Exploring an antibody interface with a rhodanese-like protein

The target is a rhodanese-like domain-containing protein from Malacoplasma iowae: MKNITWKSVLEKQNKDNVIVDIRDKETFDQLKINNDVINLNKDMIDNNQINLDKSKKYYIYCNRGMKSKEITEKLSKMGYDTSNIEGGYQEYIKNKK

The starting antibody Fv, with heavy (HC) and light (LC) chains each numbered sequentially, is: VH: EVKLEESGGGLVQPGGSMKLSCVASGFNFKDKDMNWVRQSPEKGLDWVAEIDEGFSIPVTHYAESVKGRFTISRDDSKNSVYLQMNNLRPEDTGIYYCTPPSMLDGYWGQGTLVTVSA VL: DVVMTQTPLSLPVSLGDQASISCRSSQSLLLDNGISILHWFLQKPGQSPKLLIYKASNRLSGVPERFSGSGSGTDFTLKISRVEAEDLGVYFCSQIFLLPPTFGGGTKLEIK

Computed backbone of the complex, before any changes:
Amino acid sequence: MKNITWKSVLEKQNKDNVIVDIRDKETFDQLKINNDVINLNKDMIDNNQINLDKSKKYYIYCNRGMKSKEITEKLSKMGYDTSNIEGGYQEYIKNKK
Amino acid sequence: EVKLEESGGGLVQPGGSMKLSCVASGFNFKDKDMNWVRQSPEKGLDWVAEIDEGFSIPVTHYAESVKGRFTISRDDSKNSVYLQMNNLRPEDTGIYYCTPPSMLDGYWGQGTLVTVSA
Amino acid sequence: DVVMTQTPLSLPVSLGDQASISCRSSQSLLLDNGISILHWFLQKPGQSPKLLIYKASNRLSGVPERFSGSGSGTDFTLKISRVEAEDLGVYFCSQIFLLPPTFGGGTKLEIK
Repeated sequence: MKNITWKSVLEKQNKDNVIVDIRDKETFDQLKINNDVINLNKDMIDNNQINLDKSKKYYIYCNRGMKSKEITEKLSKMGYDTSNIEGGYQEYIKNKK
Repeated sequence: EVKLEESGGGLVQPGGSMKLSCVASGFNFKDKDMNWVRQSPEKGLDWVAEIDEGFSIPVTHYAESVKGRFTISRDDSKNSVYLQMNNLRPEDTGIYYCTPPSMLDGYWGQGTLVTVSA
Repeated sequence: DVVMTQTPLSLPVSLGDQASISCRSSQSLLLDNGISILHWFLQKPGQSPKLLIYKASNRLSGVPERFSGSGSGTDFTLKISRVEAEDLGVYFCSQIFLLPPTFGGGTKLEIK
């Protein structure tokens, strides 16, 4: 499983390097880090509504960075190019001071 | 309608054990983190434990004051969250509420009273 | 942890008075989008806490217009323009933005 820091992923973010928020929809709508982040919440995953492009790179975060490790591994086994963002949203907030 | 029903509280001696239960309805329980928060006259409201919605193994977090003594767990098939409390201390006395974190700003059940006293 | 400090701890009023309750956080609760994640609860005697105001200034559906919240970042105020008997109880501020969740010590609104 691949890991990446917030500093590195924010420098890479574009149409082919996509940040994915796996938190619930309400939390995503209120707390997403920017408008280019997409939501892939548990409900979508449980219903097999994974509308990702295997040609792109995905950087996965949750609130604390632990739950996203599991999802990163699951998506990687499905053939997606995924990395876990270390420390999740709490690390992002901490870095913004 | 969101409903949260805590149970399992009561009187217990210091050093004793107790298991709290919370049954939830009116929302998609399996997609929500769940928390225990307690209220006492001396300390007011304080957060106790969190269990995330999990994709296979739920992740847990604990307040420093309860680490190693309390265990939070969930059963999504029963819409239930649990708190196993061991080695109880008088300072654990309070009314225990379960809440989802995104709904800590919304809804609280009636709570269940835990009294730890000789 | 984020420390939430409420003042006053006790607020005696006469019915019809204006009431004002302060909440200060030890760290900013301000998001990049300008929203402060600060909530106000009322706990009436013998009841569990119930949400009144979310995200500093938004009244929950069914909360009377005499309640208003204001403030941003670290300093927040709850105002009641004309206190009624049903408003009596303990008011708490809370935050869940910077984990772990933390709560103010409460302000008891009571009759003189």

Every structure and outcome here is a computed prediction, not a laboratory measurement.

What does HC Lys32Phe + HC Ser56Thr + LC Phe97Glu do to the starting design? It is predicted to be very harmful. Originally, HC Lys32 pairs with target Asp24, HC Ser56 hydrogen-bonds to target Glu70, and LC Phe97 rests against target Tyr89 and Ile93. The mutant cannot be placed reliably, but losing a salt bridge and putting charge against a hydrophobic patch are plausible costs.

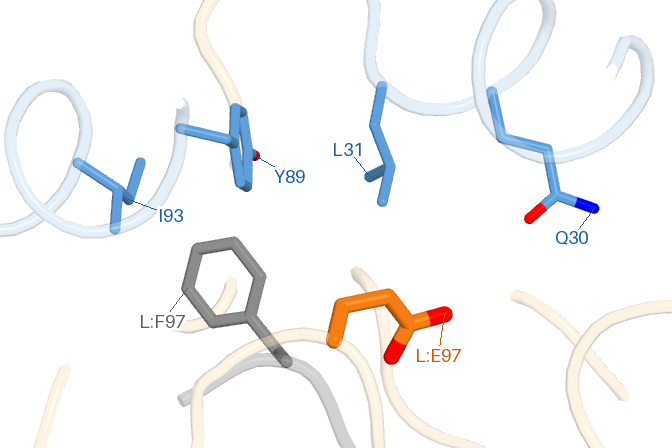
LC Phe97Glu near target Tyr89 and Ile93, with the old side chain gray, the new one orange and target residues blue. Here and below, any dashes link polar atoms that lie close in one sampled model; some don't hold up in repeat predictions, and the text doesn't count them.

How does HC Glu53Leu + HC Phe55Ile + LC Asp32Asn fare? This mutant is also predicted to be very harmful, and its position is uncertain. The mutations remove the acids that pair with target Lys67 and Lys96, along with the ring lying against target Lys42, Ile45, Glu70 and Ile71. Their individual costs cannot be separated.

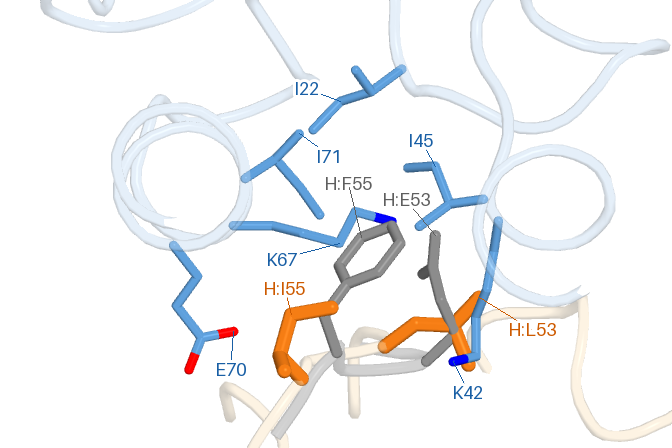
HC Phe55Ile and HC Glu53Leu near target Lys42, Ile45, Lys67 and Ile71.

What about HC Asp52Ser + LC Leu99Val? The pair is predicted to be harmless, without being an advance, so the parent sequence stays. HC Ser52 settles against target Lys67, which the aspartate only grazed. LC Val99 keeps leucine's contacts with target Arg64 and Gln90, including a backbone hydrogen bond that needs no particular side chain.

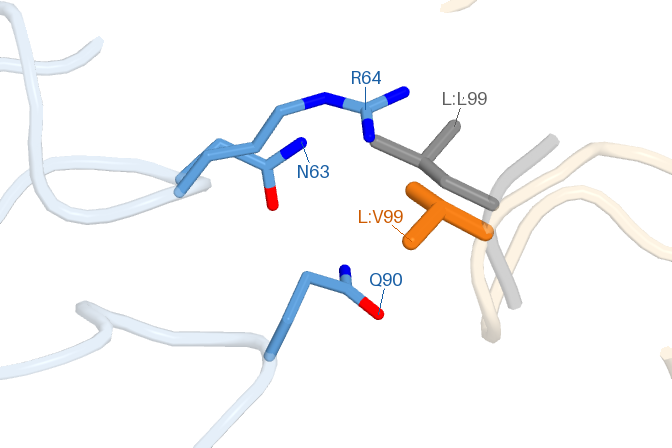
LC Leu99Val beside target Arg64 and Gln90.

Does HC Lys32Thr + HC Asp52Asn make a difference? It is predicted to be harmful, with no dependable placement. Threonine cannot reproduce the salt bridge from HC Lys32 to target Asp24. That seems the likelier cost, since HC Asp52 hardly meets the target.

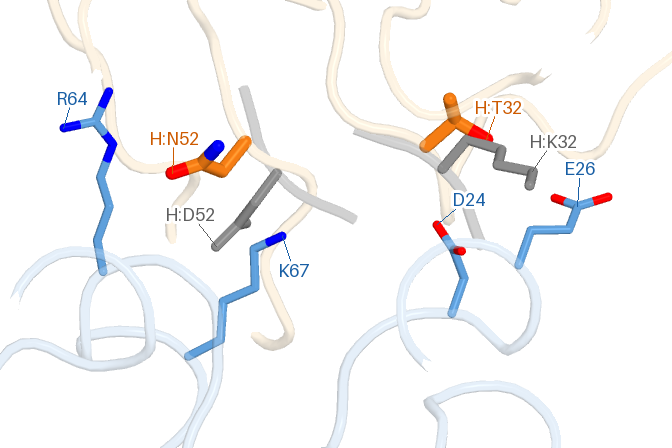
HC Asp52Asn and HC Lys32Thr near target Asp24, Glu26 and Lys67.

What follows from HC Asp31Thr + HC Ser56Gly + HC Ser102Lys? A harmful effect is predicted, and the new contacts are unclear. Removing HC Asp31 could ease repulsion from target Asp43 and Asp46, and HC Lys102 might reach target Asp24 or Glu26. However, glycine loses the hydroxyl facing target Glu70 and may loosen CDR-H2.

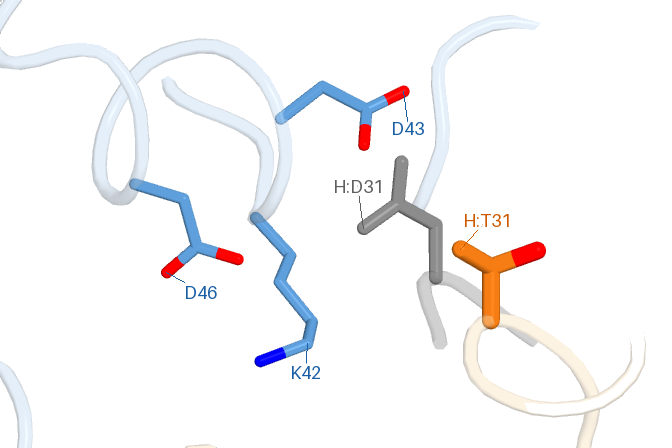
HC Asp31Thr near target Lys42, Asp43 and Asp46.

How about HC Asp33Tyr + HC Glu50Pro + HC Ser56Arg? These mutations are predicted to be very harmful, leaving no trustworthy arrangement. The parent's HC Asp33 and HC Glu50 form salt bridges with target Lys67 and Arg64, respectively. Both acids disappear, proline may distort the strand, and arginine replaces the small hydrogen-bonding partner of target Glu70.

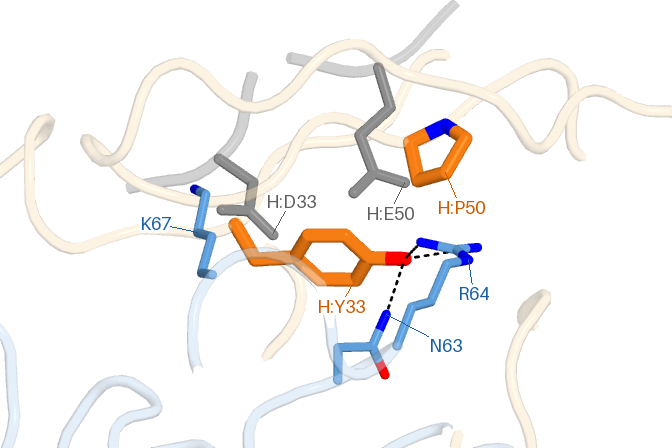
HC Asp33Tyr and HC Glu50Pro near target Asn63, Arg64 and Lys67.

What happens with LC Leu98Phe + LC Leu99Arg? The mutant is predicted to be harmful, and its fit is unresolved. In the parent, LC Leu98 touches target Ile93, while LC Leu99 lies against target Arg64 and Gln90. A positive charge so near that arginine may be repelled.

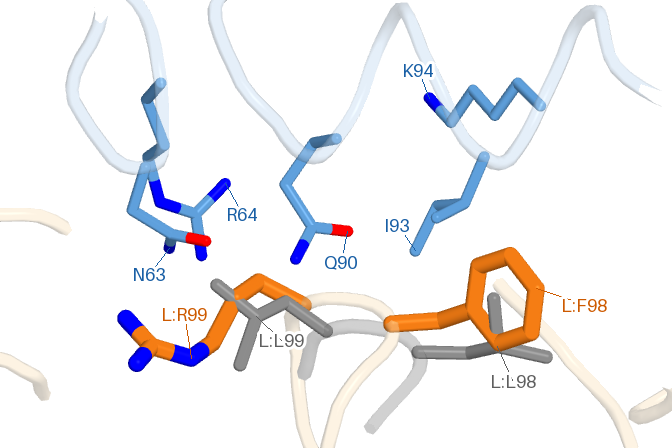
LC Leu99Arg and LC Leu98Phe near target Arg64, Gln90 and Ile93.

And LC Phe97Met + LC Leu99Val? This combination is predicted to be helpful and becomes the parent sequence. Both residues keep their predecessors' contacts, so the gain has no obvious source. Flexible LC Met97 may fit target Tyr89 and Ile93 better than a rigid ring, though it is not tested alone.

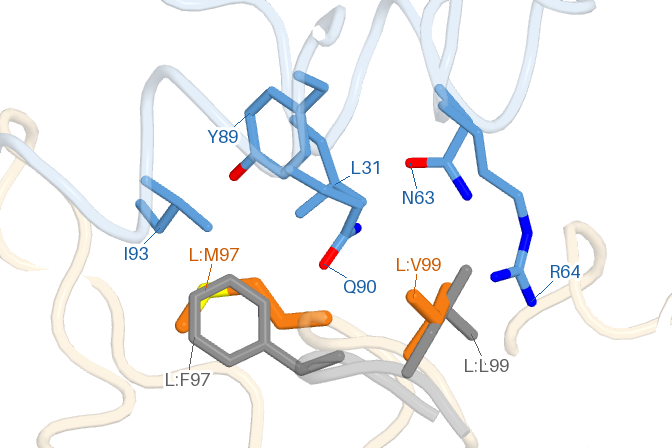
LC Phe97Met and LC Leu99Val beside target Arg64, Tyr89, Gln90 and Ile93.

What does HC Phe55Tyr + LC Asp32Asn + LC Ile35Phe bring? It is predicted to be harmless but no better, and is not kept. HC Tyr55 adds a hydrogen bond to the backbone of target Lys42. LC Asn32 retains the hydrogen bond to target Tyr92 but loses the salt bridge to target Lys96, perhaps offsetting that gain. Neither residue at LC position 35 makes steady contact.

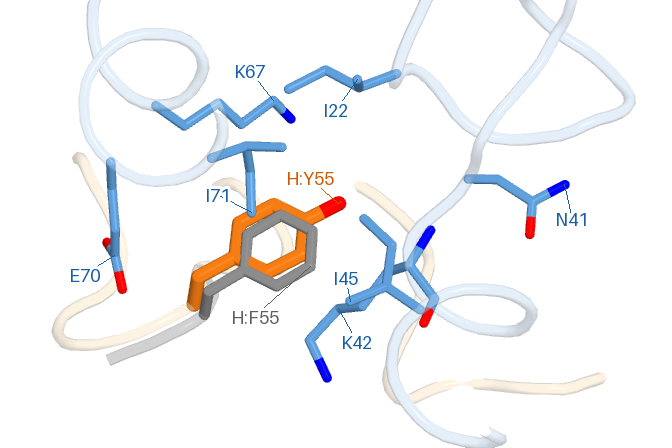
HC Phe55Tyr among target Lys42, Ile45, Glu70 and Ile71.

How does the parent respond to HC Glu53Met + LC Leu98Ser? The change is predicted to be harmful. HC Met53 touches target Arg23 and Lys42 but gives up the salt bridge to target Lys67, which HC Asp33 and HC Asp52 take over. LC Ser98 only brushes target Ile93, so lost hydrophobic contact may also matter.

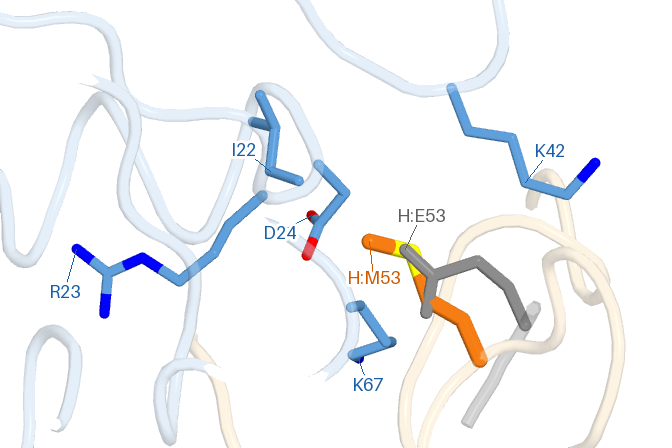
HC Glu53Met near target Arg23, Lys42 and Lys67.

What comes of HC Phe55Tyr + LC Ile35Phe + LC Leu98Tyr? This mutant is predicted to be very helpful and becomes the parent sequence. HC Tyr55 trades contact with target Ile45 for target Lys42 and Lys67, LC Phe35 reaches target Gln30, and LC Tyr98 keeps contact with target Ile93. LC Asn33 also gains hydrogen bonds to the backbone of target Gln30 and Lys32. The first two mutations brought no net gain alongside LC Asp32Asn, so LC Tyr98 may be important, alone or in concert with them.

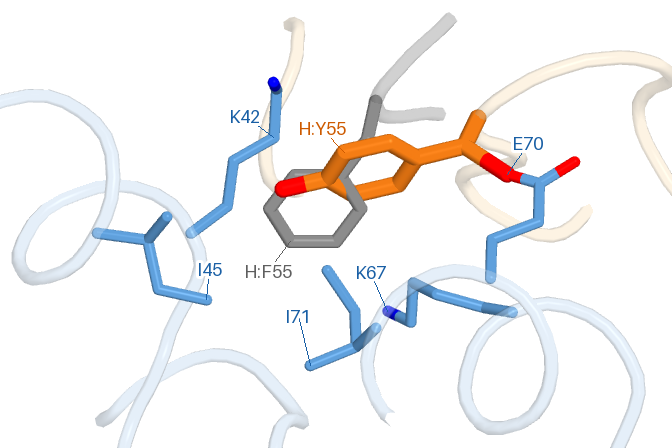
HC Phe55Tyr among target Lys42, Lys67, Glu70 and Ile71.

What is the effect of LC Ile96Val + LC Met97Phe + LC Tyr98Leu? It is predicted to be very harmful. LC Val96 loses a faint contact with target Gln30 and Leu31. LC Phe97 no longer packs against target Ile93, and its backbone hydrogen bond moves from target Tyr89 to Gln90, while LC Leu98 still touches that isoleucine. Other loops lose hydrogen bonds to target Gln30, suggesting that CDR-L3 helps position the whole antibody.

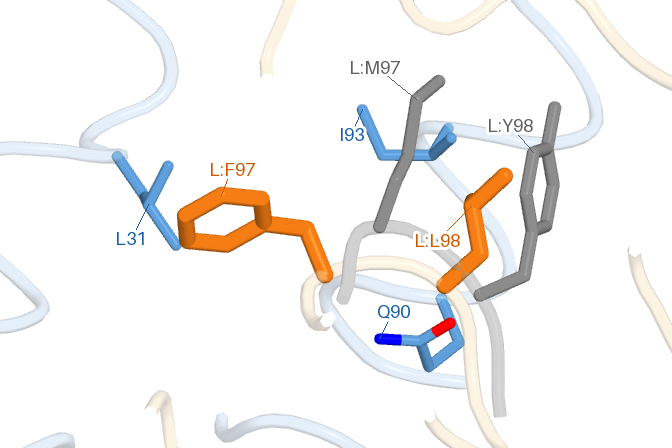
LC Met97Phe and LC Tyr98Leu near target Leu31, Gln90 and Ile93, with the old binder overlaid on the new pose.

Where does HC Asp33Asn + HC Glu50Ile + HC Ser56Ala lead? The prediction is that it is very harmful. HC position 33 stays marginal, but HC Ile50 loses glutamate's hydrogen bond to target Asn63 and salt bridge to target Arg64. HC Ala56 loses the hydrogen bonds to target Glu70. Nonpolar side chains appear poorly suited to these polar partners.

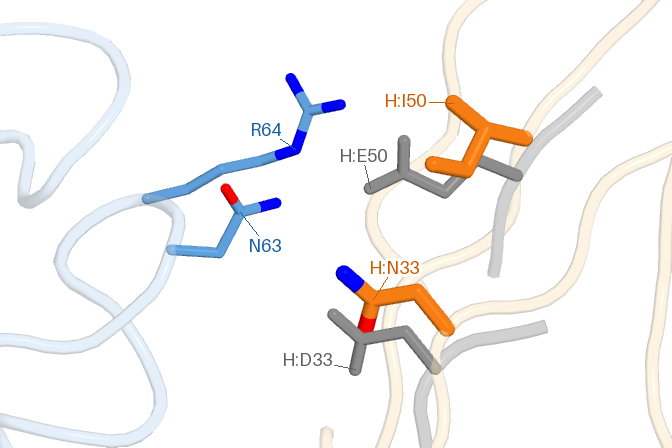
HC Glu50Ile and HC Asp33Asn near target Asn63 and Arg64.

What about HC Lys32Tyr + HC Asp33Gln + HC Ser102Met? It is predicted to be harmless, and the parent sequence stays. HC Tyr32 lies against target Asp24 and Glu26 in place of lysine's salt bridges, HC Gln33 remains peripheral, and HC Met102 loses serine's packing on target Glu26 and backbone hydrogen bond to target Gln30. The contacts do not explain this tolerance well, but the lysine appears replaceable in this setting.

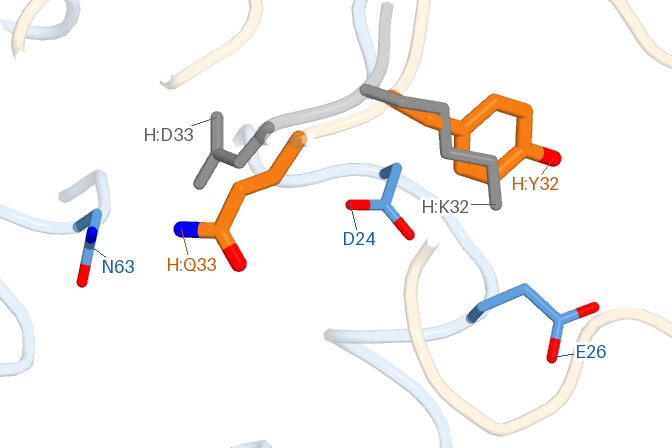
HC Lys32Tyr and HC Asp33Gln near target Asp24, Glu26 and Asn63.

How does LC Asp32Asn + LC Asn58Asp + LC Val99Met turn out? It is predicted to be helpful and is kept. LC Asn32 again holds target Tyr92 while losing the salt bridge to target Lys96. LC position 58 has no steady contact either way, and LC Met99 touches target Gln90 as valine did. These contacts leave the improvement unexplained.

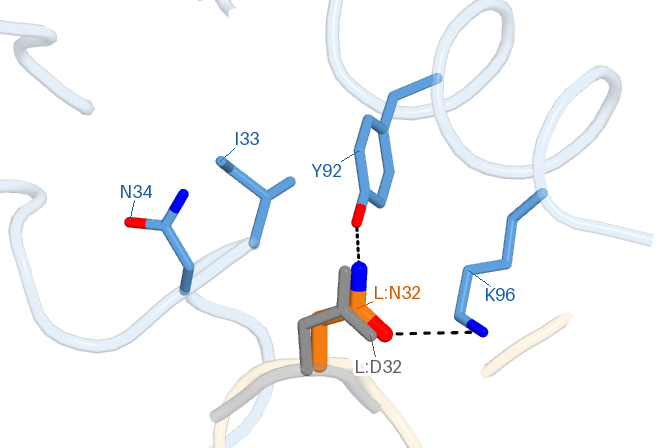
LC Asp32Asn near target Tyr92 and Lys96.

This mutant is the best design overall, predicted to be far better than the start, with a confidently modelled interface. It carries HC Phe55Tyr + LC Asp32Asn + LC Ile35Phe + LC Asn58Asp + LC Phe97Met + LC Leu98Tyr + LC Leu99Met.

Its sequence is: VH: EVKLEESGGGLVQPGGSMKLSCVASGFNFKDKDMNWVRQSPEKGLDWVAEIDEGYSIPVTHYAESVKGRFTISRDDSKNSVYLQMNNLRPEDTGIYYCTPPSMLDGYWGQGTLVTVSA VL: DVVMTQTPLSLPVSLGDQASISCRSSQSLLLNNGFSILHWFLQKPGQSPKLLIYKASDRLSGVPERFSGSGSGTDFTLKISRVEAEDLGVYFCSQIMYMPPTFGGGTKLEIK

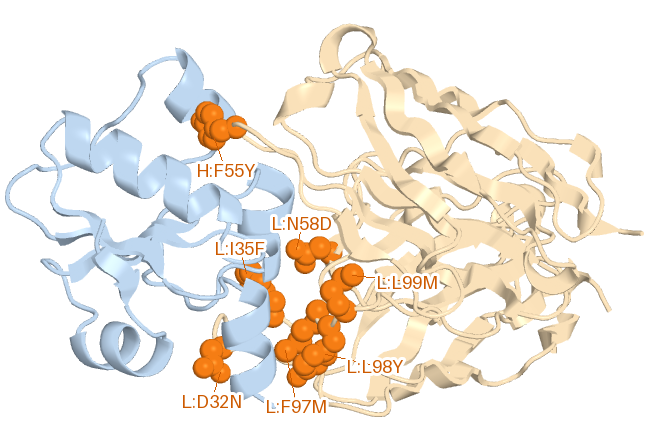
The final complex, with the target pale blue, the binder pale orange and side chains that differ from the start as orange spheres.

What, then, does this target want? On the heavy chain, the predictions favor glutamates at HC 50 and 53 facing target Asn63, Arg64 and Lys67, an aromatic ring at HC 55 against target Lys42 and Ile71, and serine at HC 56 for target Glu70. Lysine or tyrosine at HC 32 can face target Asp24 and Glu26.

On the light chain, they favor methionine at LC 97 and tyrosine at LC 98 around target Tyr89 and Ile93, and a nonpolar residue at LC 99 beside target Gln90. LC Asn33 and LC Phe35 engage the region around target Gln30, while LC 32 hydrogen-bonds to target Tyr92 without needing a charge.

The predictions argue against stripping the acids from HC 50 and 53, replacing HC Ser56, charging LC 97 or 99, or shrinking LC 98 to serine. Because every mutant combines mutations, each of these preferences remains an inference.